# Interface edits in an antibody Fv modelled against a STAS/SEC14 domain-containing protein

The target is a STAS/SEC14 domain-containing protein from Gammaproteobacteria.

Target sequence: MQHGLNDVELQGNLFICRPKGAFNLEGVTEYETKFAHMAATLKGQVWGILNIYHDYETGGPDVQQRIWSQFNWSANHGCDFIGFVICNPLHEFAAKQTIKGIDIKQMKTFHDEPSAFAWIEQALQEANA

Starting Fv, numbered sequentially along each chain: VH: QVQLQESGAEVMKPGASVKISCKATGYIIYFDDIEWVKQRPGHGLEWIGEIHPHFGFIYYNEKFKGKATFTADTSSNTAYMQLSSLTSEDSAVYYCARRRSRPLYWGQGTTLTVSS VL: DIELTQSPATLSVTPGDSVSLSCRASQSIRNNDHWYQQKSHESPRLLIKYVSESLSGIPSRFSGSGSGTDFTLSINSVETEDFGMYFCQQFYTPPLTFGGGTKLEIK

This is the structural model for those sequences.
Amino acid sequence: MQHGLNDVELQGNLFICRPKGAFNLEGVTEYETKFAHMAATLKGQVWGILNIYHDYETGGPDVQQRIWSQFNWSANHGCDFIGFVICNPLHEFAAKQTIKGIDIKQMKTFHDEPSAFAWIEQALQEANA
Amino acid sequence: QVQLQESGAEVMKPGASVKISCKATGYIIYFDDIEWVKQRPGHGLEWIGEIHPHFGFIYYNEKFKGKATFTADTSSNTAYMQLSSLTSEDSAVYYCARRRSRPLYWGQGTTLTVSS
Amino acid sequence: DIELTQSPATLSVTPGDSVSLSCRASQSIRNNDHWYQQKSHESPRLLIKYVSESLSGIPSRFSGSGSGTDFTLSINSVETEDFGMYFCQQFYTPPLTFGGGTKLEIK
Repeated sequence: MQHGLNDVELQGNLFICRPKGAFNLEGVTEYETKFAHMAATLKGQVWGILNIYHDYETGGPDVQQRIWSQFNWSANHGCDFIGFVICNPLHEFAAKQTIKGIDIKQMKTFHDEPSAFAWIEQALQEANA
Repeated sequence: QVQLQESGAEVMKPGASVKISCKATGYIIYFDDIEWVKQRPGHGLEWIGEIHPHFGFIYYNEKFKGKATFTADTSSNTAYMQLSSLTSEDSAVYYCARRRSRPLYWGQGTTLTVSS
Repeated sequence: DIELTQSPATLSVTPGDSVSLSCRASQSIRNNDHWYQQKSHESPRLLIKYVSESLSGIPSRFSGSGSGTDFTLSINSVETEDFGMYFCQQFYTPPLTFGGGTKLEIK
């Protein structure tokens, strides 16, 4: 039975991810499938991911490793900018774990969506000009 | 201490196939890209392609499609590249490498000699 | 494919000299220029990533600069251990490509 839902959207060269609830392996696999299909359209572009954690409750260690692997792949394949909209210390910890040891060009955390979108949209516009 | 250990030097005849291994220690290859690069004297460095075992994404440089095949074995933490239908043009040093973002972190290389 | 042209092909210097190695891309790679050192019978070693970012364990005499299509690796006060091949690399767009290399040798 799937636990956790991530509303994944690709707007131009920006992934917008809204994970909700606590994830199991089925939940992260469903997300990975959607992500992979969308990511195939980004050939040769610099792109970004914005993670909006309002309702995110994380997952167990095996889920965390899968999520880490996806972010590692993204950094390897054109993802230069990652933003996190966080609401509590659990979200701050999850964001740190998600990118731990990954060579991200720029990563920022925010407490509101407007600020996060303003930053990453400008960063992506400048990187692709 | 992340380390990539490749299999030893190979001497092969034209028309044969060879499988070069790349064993990782200090990290789990399932979650990372493995790159393959060819180096010939006087011809510089050529990227062959990459595999990401977790997502199953495999990318071959067009120059090497049909020549190279990538696989990975998570139980032994080892990536493999098979080269088919060997010719003298395949004589080279072959590297596996880990990629963290855009730059590469290299194994020690495997020398392949193809001669009649 | 993005072509990287390195110059000079060979650079003969005396230990203590300061040198600059050039890498020119056929089109913009933004900041996706990375530099490797390869000594005889060794695999390449990453020196500088993203034009100018230093790495733990790499001597501070190595530095990088540039943007877009023109990039430079600088070595202040060359030491005898620095002789060897130097390659630039991009992976802004597939396929991943390398420059032809600059050989740094003793005069």

All structures and effects described here are computed, and none has been confirmed experimentally.

## CDR-H1 and neighbouring loops

Mutant 1 combines heavy-chain D32N with light-chain Y50W. Asp32 hydrogen-bonds to target Asn72, and Tyr50 only grazes target Asp103. The pair is predicted to benefit binding and becomes the parent, the best design so far. Asn32 keeps the hydrogen bond and adds packing on target Trp68, while Trp50 packs on target Lys105. A neutral amide may be easier to bury than a carboxylate, and an indole offers lysine a broad surface; either could account for the gain.

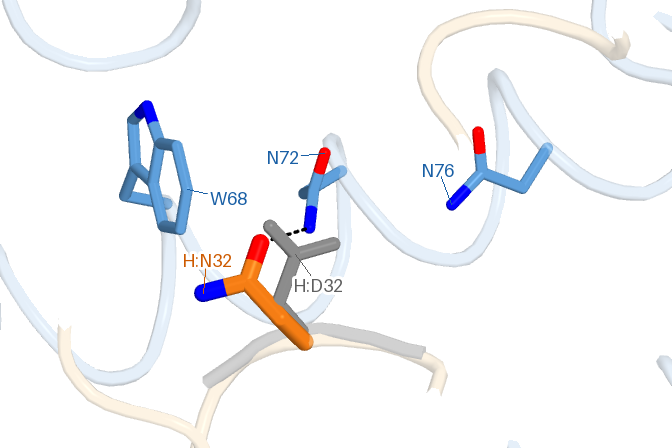
Heavy-chain D32N near target Trp68, Asn72 and Asn76, with the old side chain gray, the new one orange and target residues blue. Each close-up shows one of several predicted models, with close polar atoms joined by dashes; the description keeps to bonds found in a majority of the models.

Mutant 2 is heavy-chain F31L/F55I. Phe31 packs on target Gln65, Trp68 and Ser69, and Phe55 on target Glu32, Phe35, Gln70 and Trp73. Predicted affinity is neither gained nor lost, and the parent stays. Leu31 retains Gln65 and Ser69, and Ile55 retains Gln70 and Trp73, so smaller hydrophobes seem to cover enough of these helices.

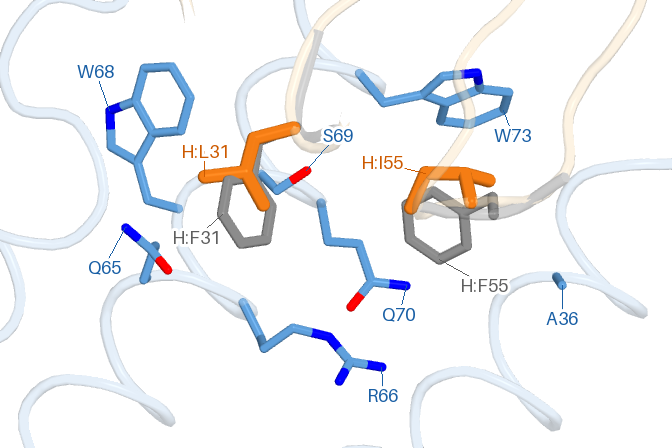
Heavy-chain F31L/F55I with target Gln65, Trp68, Ser69, Gln70 and Trp73.

## CDR-H3

Mutant 3 is heavy-chain R100H/S101Y. Arg100 hydrogen-bonds to the backbone of target Gly101, and Ser101 to target Asn76 and the Asp103 backbone. The edits appear to impair modelled binding and are dropped. His100 only brushes Asn76. Tyr101 packs on target Ala75 and Asp103 but loses the Asp103 hydrogen bond, and heavy-chain Arg102 loses its salt bridge to target Asp80. The bulky ring may displace the loop.

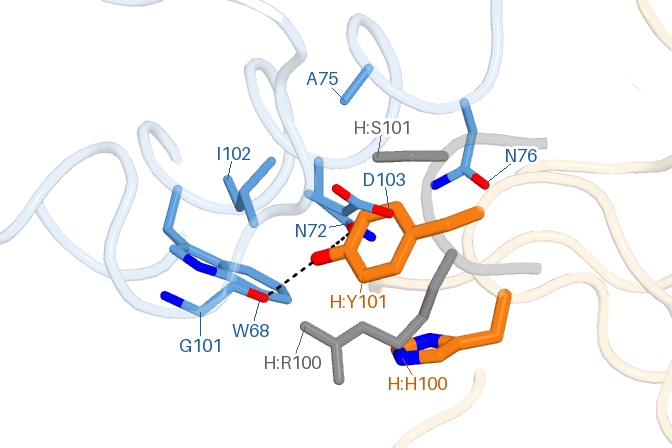
Heavy-chain R100H/S101Y with target Ala75, Asn76, Gly101 and Asp103.

Mutant 4, heavy-chain R100Q/R102E, replaces the arginines that contact target Gly101 and Asp80. It is predicted to be detrimental relative to the parent and is discarded. Gln100 hydrogen-bonds to target Asn72 and the Glu102 backbone to target Asn76, but the salt bridge is gone. Reversing the charge of Asp80's partner is a plausible cause.

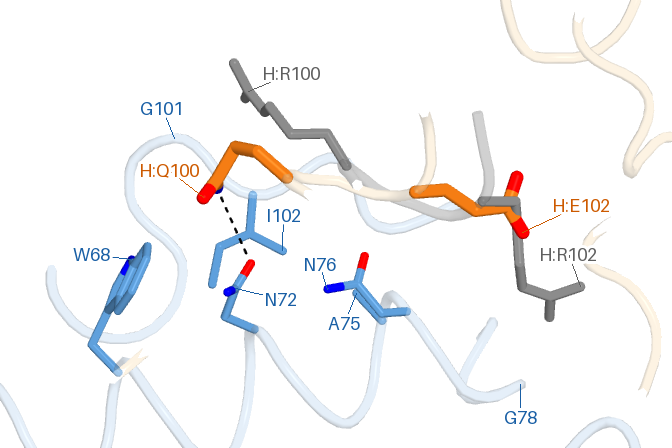
Heavy-chain R100Q/R102E with target Asn72, Asn76 and Gly101.

## CDR-H2 and the surrounding polar contacts

Mutant 5 combines heavy-chain H54R with light-chain R30K. His54 hydrogen-bonds to target Glu32, Arg66 and Ser69, and Arg30 to the target backbone at Glu126 and Ala127. Predicted affinity falls sharply, so the parent is kept. Arg54 forms a salt bridge with Glu32 but sits near the like-charged Arg66 and loses the Ser69 bond; Lys30 shifts to the target Ala129 backbone. A compact, largely neutral imidazole probably suits this mixed-charge site better.

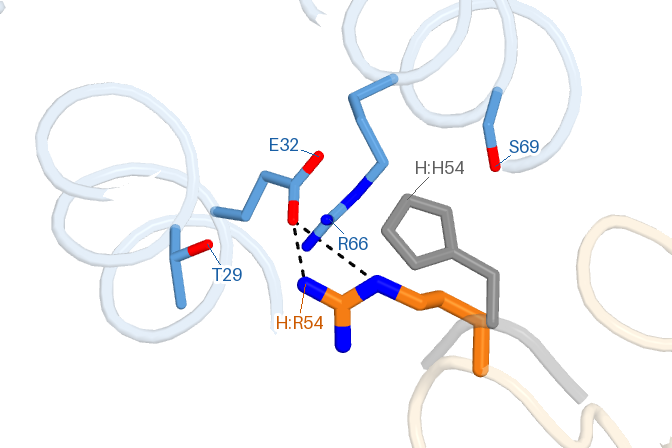
Heavy-chain H54R with target Glu32, Arg66 and Ser69.

Mutant 6 combines heavy-chain F57I with light-chain K49A. Phe57 packs on target Trp73, and the framework residue Lys49 forms a salt bridge with target Asp103. The edits appear to impair modelled binding severely and are rejected. No reliable pose emerges, so the loss could reflect the missing ring, the missing charge or both.

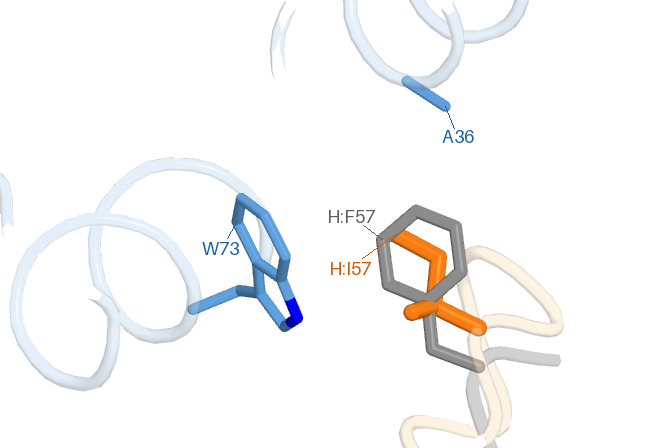
Heavy-chain F57I with target Ala36 and Trp73.

Mutant 7 combines heavy-chain D33P with light-chain N31S. Asp33 hydrogen-bonds to target Asn76, whereas Asn31 scarcely reaches target Lys105. The pair is predicted to be highly detrimental and is dropped. The complex again cannot be placed with confidence. Proline lacks a hydrogen-bonding side chain and constrains the backbone, making it the likelier cause, although it is not tested alone.

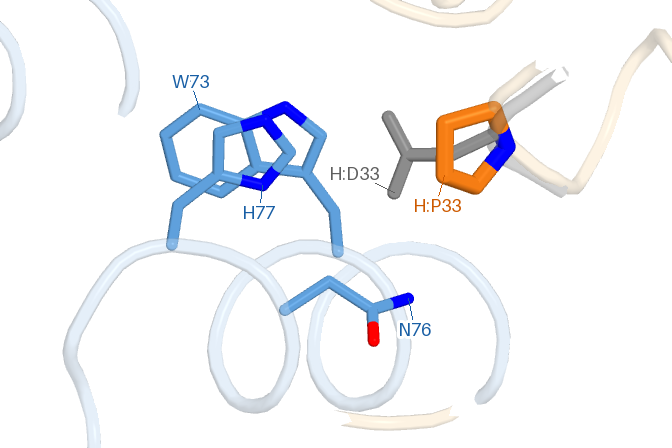
Heavy-chain D33P with target Trp73, Asn76 and His77.

Mutant 8 is heavy-chain F31L/H52F. Phe31 lies on target Gln65, Trp68 and Ser69, and His52 on target Trp73. Predicted affinity is gained, and this mutant becomes the parent. Leu31 makes the same contacts as in mutant 2, Phe52 still packs on Trp73, and heavy-chain Phe55 now reaches target Ala36. A less polar ring may better complete the aromatic cluster around Trp73, though H52F is not isolated.

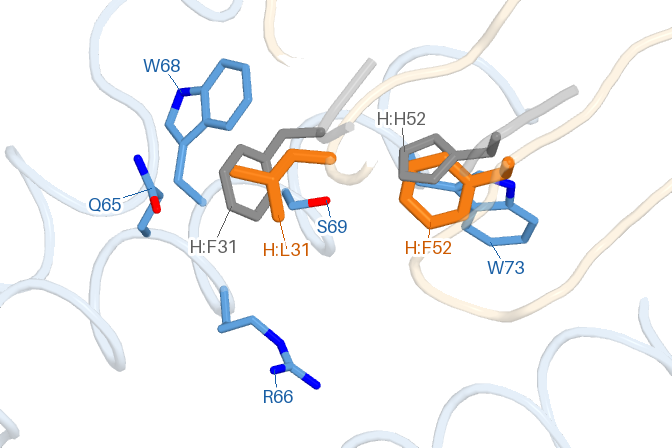
Heavy-chain F31L/H52F with target Gln65, Trp68, Ser69 and Trp73.

## CDR-H3 and light-chain position 50

Mutant 9 combines heavy-chain S101H with light-chain W50H. Ser101 hydrogen-bonds to target Asn76 and Asp103, and Trp50 packs on target Lys105. The edits appear to weaken modelled binding and are not retained. His101 preserves both bonds and adds packing on target Ile102, but His50 makes no stable contact. The smaller ring may fall short of Lys105, or His101 may crowd its site.

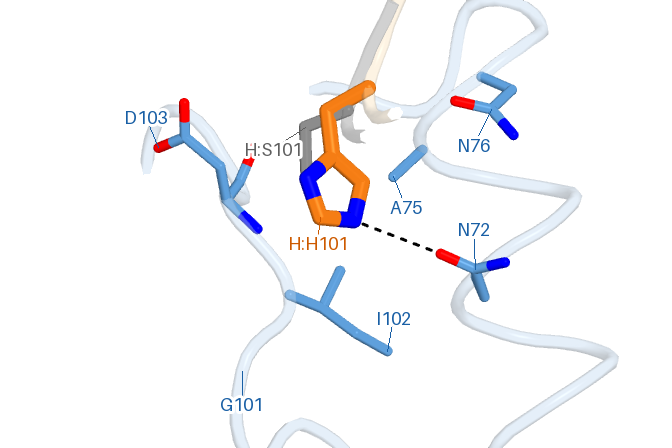
Heavy-chain S101H with target Asn76, Ile102 and Asp103.

Mutant 10 is heavy-chain S101M/R102K. Besides Ser101's bonds to target Asn76 and Asp103, the parent has Arg102 engaging target Ala75, Asn76 and Asp80. The pair is predicted to be detrimental, leaving the parent in place. Met101 only packs on Asp103, and Lys102 has no persistent partner. Positive charge alone may be unable to replace the guanidinium's reach and multiple donors.

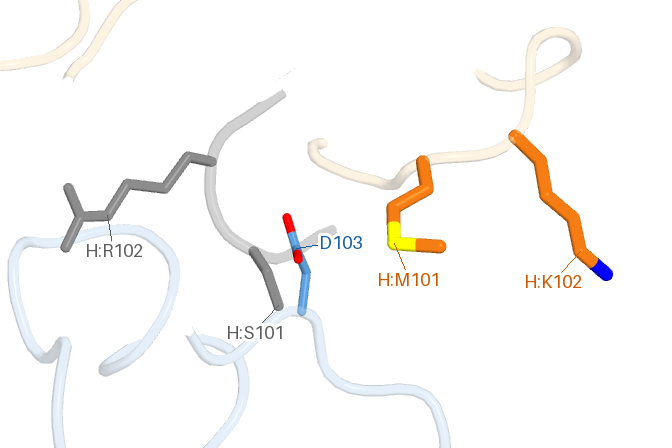
Heavy-chain S101M/R102K with target Asp103, showing the old binder laid onto the new pose.

Mutant 11 combines heavy-chain R99Y with light-chain W50Y. Arg99 packs on and hydrogen-bonds to target Asn76 and His77, and Trp50 rests on target Lys105. Predicted affinity is lost, and both edits are discarded. Tyr99 makes no lasting contact, Tyr50 merely skims target Asp103, and heavy-chain Asp33 loses its bond to Asn76. Disruption of the polar network around Asn76 probably contributes.

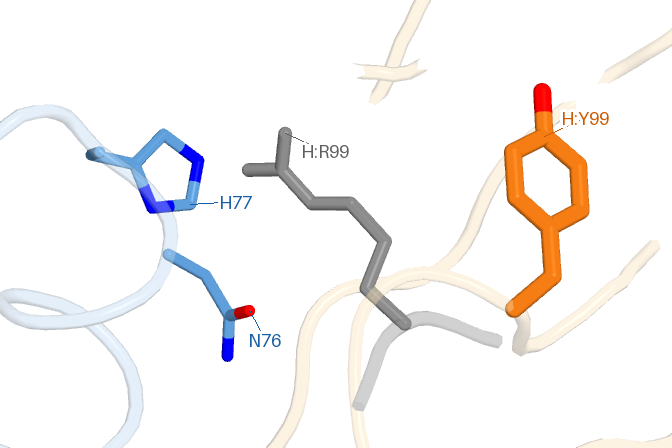
Heavy-chain R99Y with target Asn76 and His77.

## The aromatic patch and the interface rim

Mutant 12 is heavy-chain L31Y/R100L. Leu31 packs on target Gln65 and Ser69, while Arg100 by now only grazes target Asn76 and Gly101. The edits appear to improve modelled binding, giving a new parent. Tyr31 adds packing on target Arg66, and its backbone bond moves from Ser69 to target Asn72. Leu100 remains marginal. Wider coverage of the helix may help, as may removing a little-used charge.

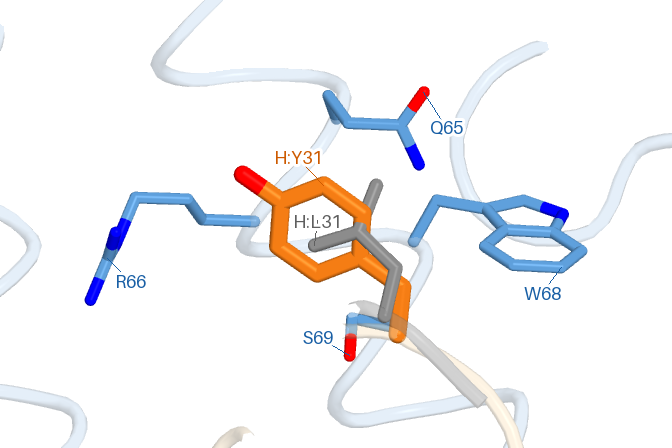
Heavy-chain L31Y with target Gln65, Arg66, Trp68 and Ser69.

Mutant 13 combines heavy-chain Y30L with light-chain Y92S. Tyr30 lies at the fringe of target Arg66, and Tyr92 at that of target Gly44 and Val46. The pair is predicted to be neutral, so the parent stands. Neither replacement holds a target contact, which suggests that the tyrosines contribute little.

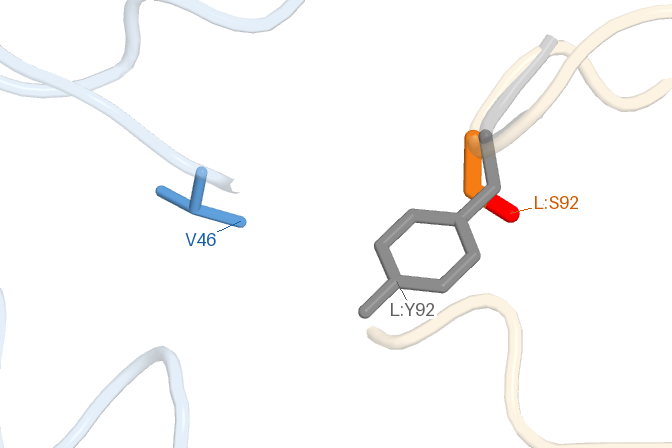
Light-chain Y92S with target Val46.

Mutant 14 combines heavy-chain F52K with light-chain W50F. Phe52 packs on target Trp73, and Trp50 packs on target Lys105 and now hydrogen-bonds to target Asp103. Predicted affinity drops steeply, and the mutant is rejected. No dependable pose is obtained. Lys52 would put a charge into the aromatic cluster and Phe50 lacks the indole's donor, so either may be responsible.

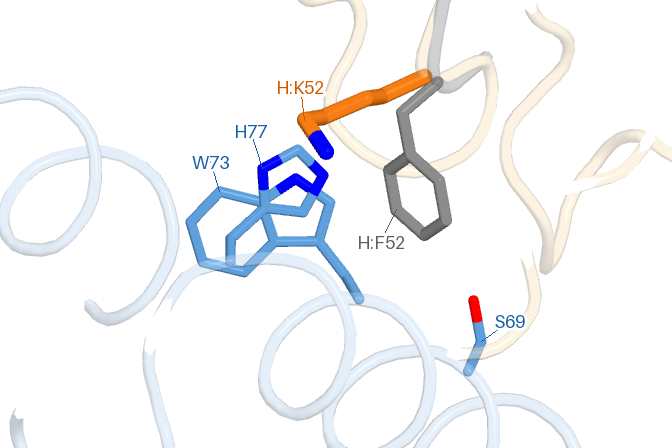
Heavy-chain F52K with target Ser69, Trp73 and His77, showing the mutant laid onto the earlier design's pose.

Mutant 15 combines heavy-chain Y31F with light-chain E53Y. Tyr31 packs on target Gln65, Arg66 and Ser69; Glu53 forms a salt bridge with target Lys105 but lies near target Asp103. The edits appear to leave modelled binding about the same and are not adopted. Phe31 reproduces the tyrosine's contacts, suggesting a dispensable hydroxyl. Tyr53 has no regular contact, so the lost attraction and relieved repulsion may cancel.

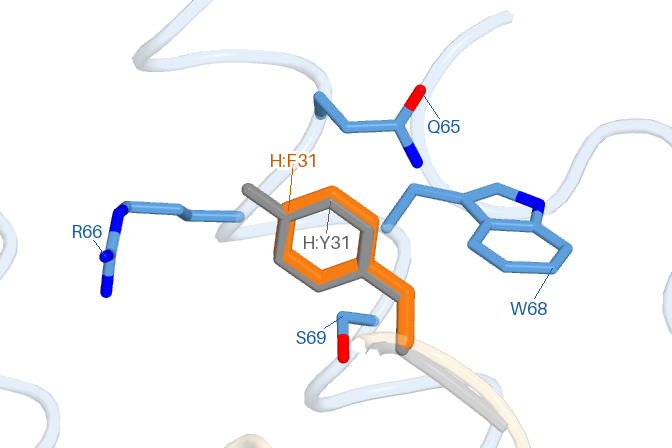
Heavy-chain Y31F with target Gln65, Arg66, Trp68 and Ser69.

## The complete interface

The best design is mutant 12, which carries heavy-chain F31Y/D32N/H52F/R100L and light-chain Y50W. It is predicted to bind far better than the starting Fv, with a confidently modelled interface.

Final sequence: VH: QVQLQESGAEVMKPGASVKISCKATGYIIYYNDIEWVKQRPGHGLEWIGEIFPHFGFIYYNEKFKGKATFTADTSSNTAYMQLSSLTSEDSAVYYCARRLSRPLYWGQGTTLTVSS VL: DIELTQSPATLSVTPGDSVSLSCRASQSIRNNDHWYQQKSHESPRLLIKWVSESLSGIPSRFSGSGSGTDFTLSINSVETEDFGMYFCQQFYTPPLTFGGGTKLEIK

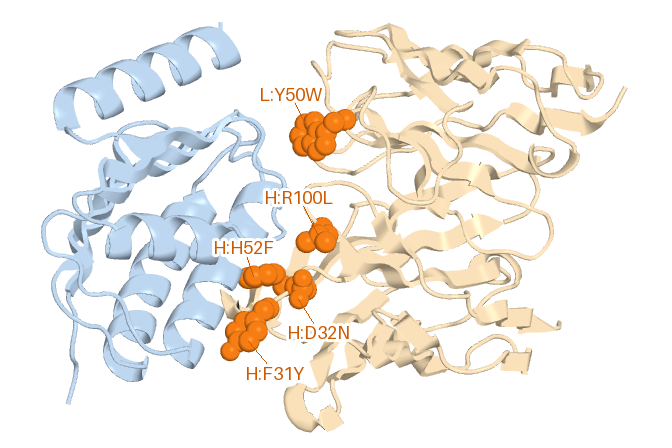
The final complex, with the target pale blue, the binder pale orange and side chains that differ from the start as orange spheres.

Because every mutant carries two edits, preferences at single positions are inferences. The predictions favor aromatic rings at heavy-chain 52 and 57 around target Trp73, with a hydrophobe at 55. Along the helix from target Gln65 to Asn72, they favor a large hydrophobic or aromatic residue at heavy-chain 31, Asn at 32 and His at 54. The region from target Asn76 to Asp80 calls for the polar network of heavy-chain Asp33, Arg99 and Arg102, with a small Ser at 101. Target Asp103 and Lys105 are best met by light-chain Lys49 and Trp50.

Heavy-chain 30 and light-chain 53 and 92 look tolerant, and heavy-chain 100 need not be charged. The predictions argue against a charge at heavy-chain 52, Arg at 54, Pro at 33, bulk at 101, replacing Arg99 or Arg102, and rings smaller than tryptophan at light-chain 50.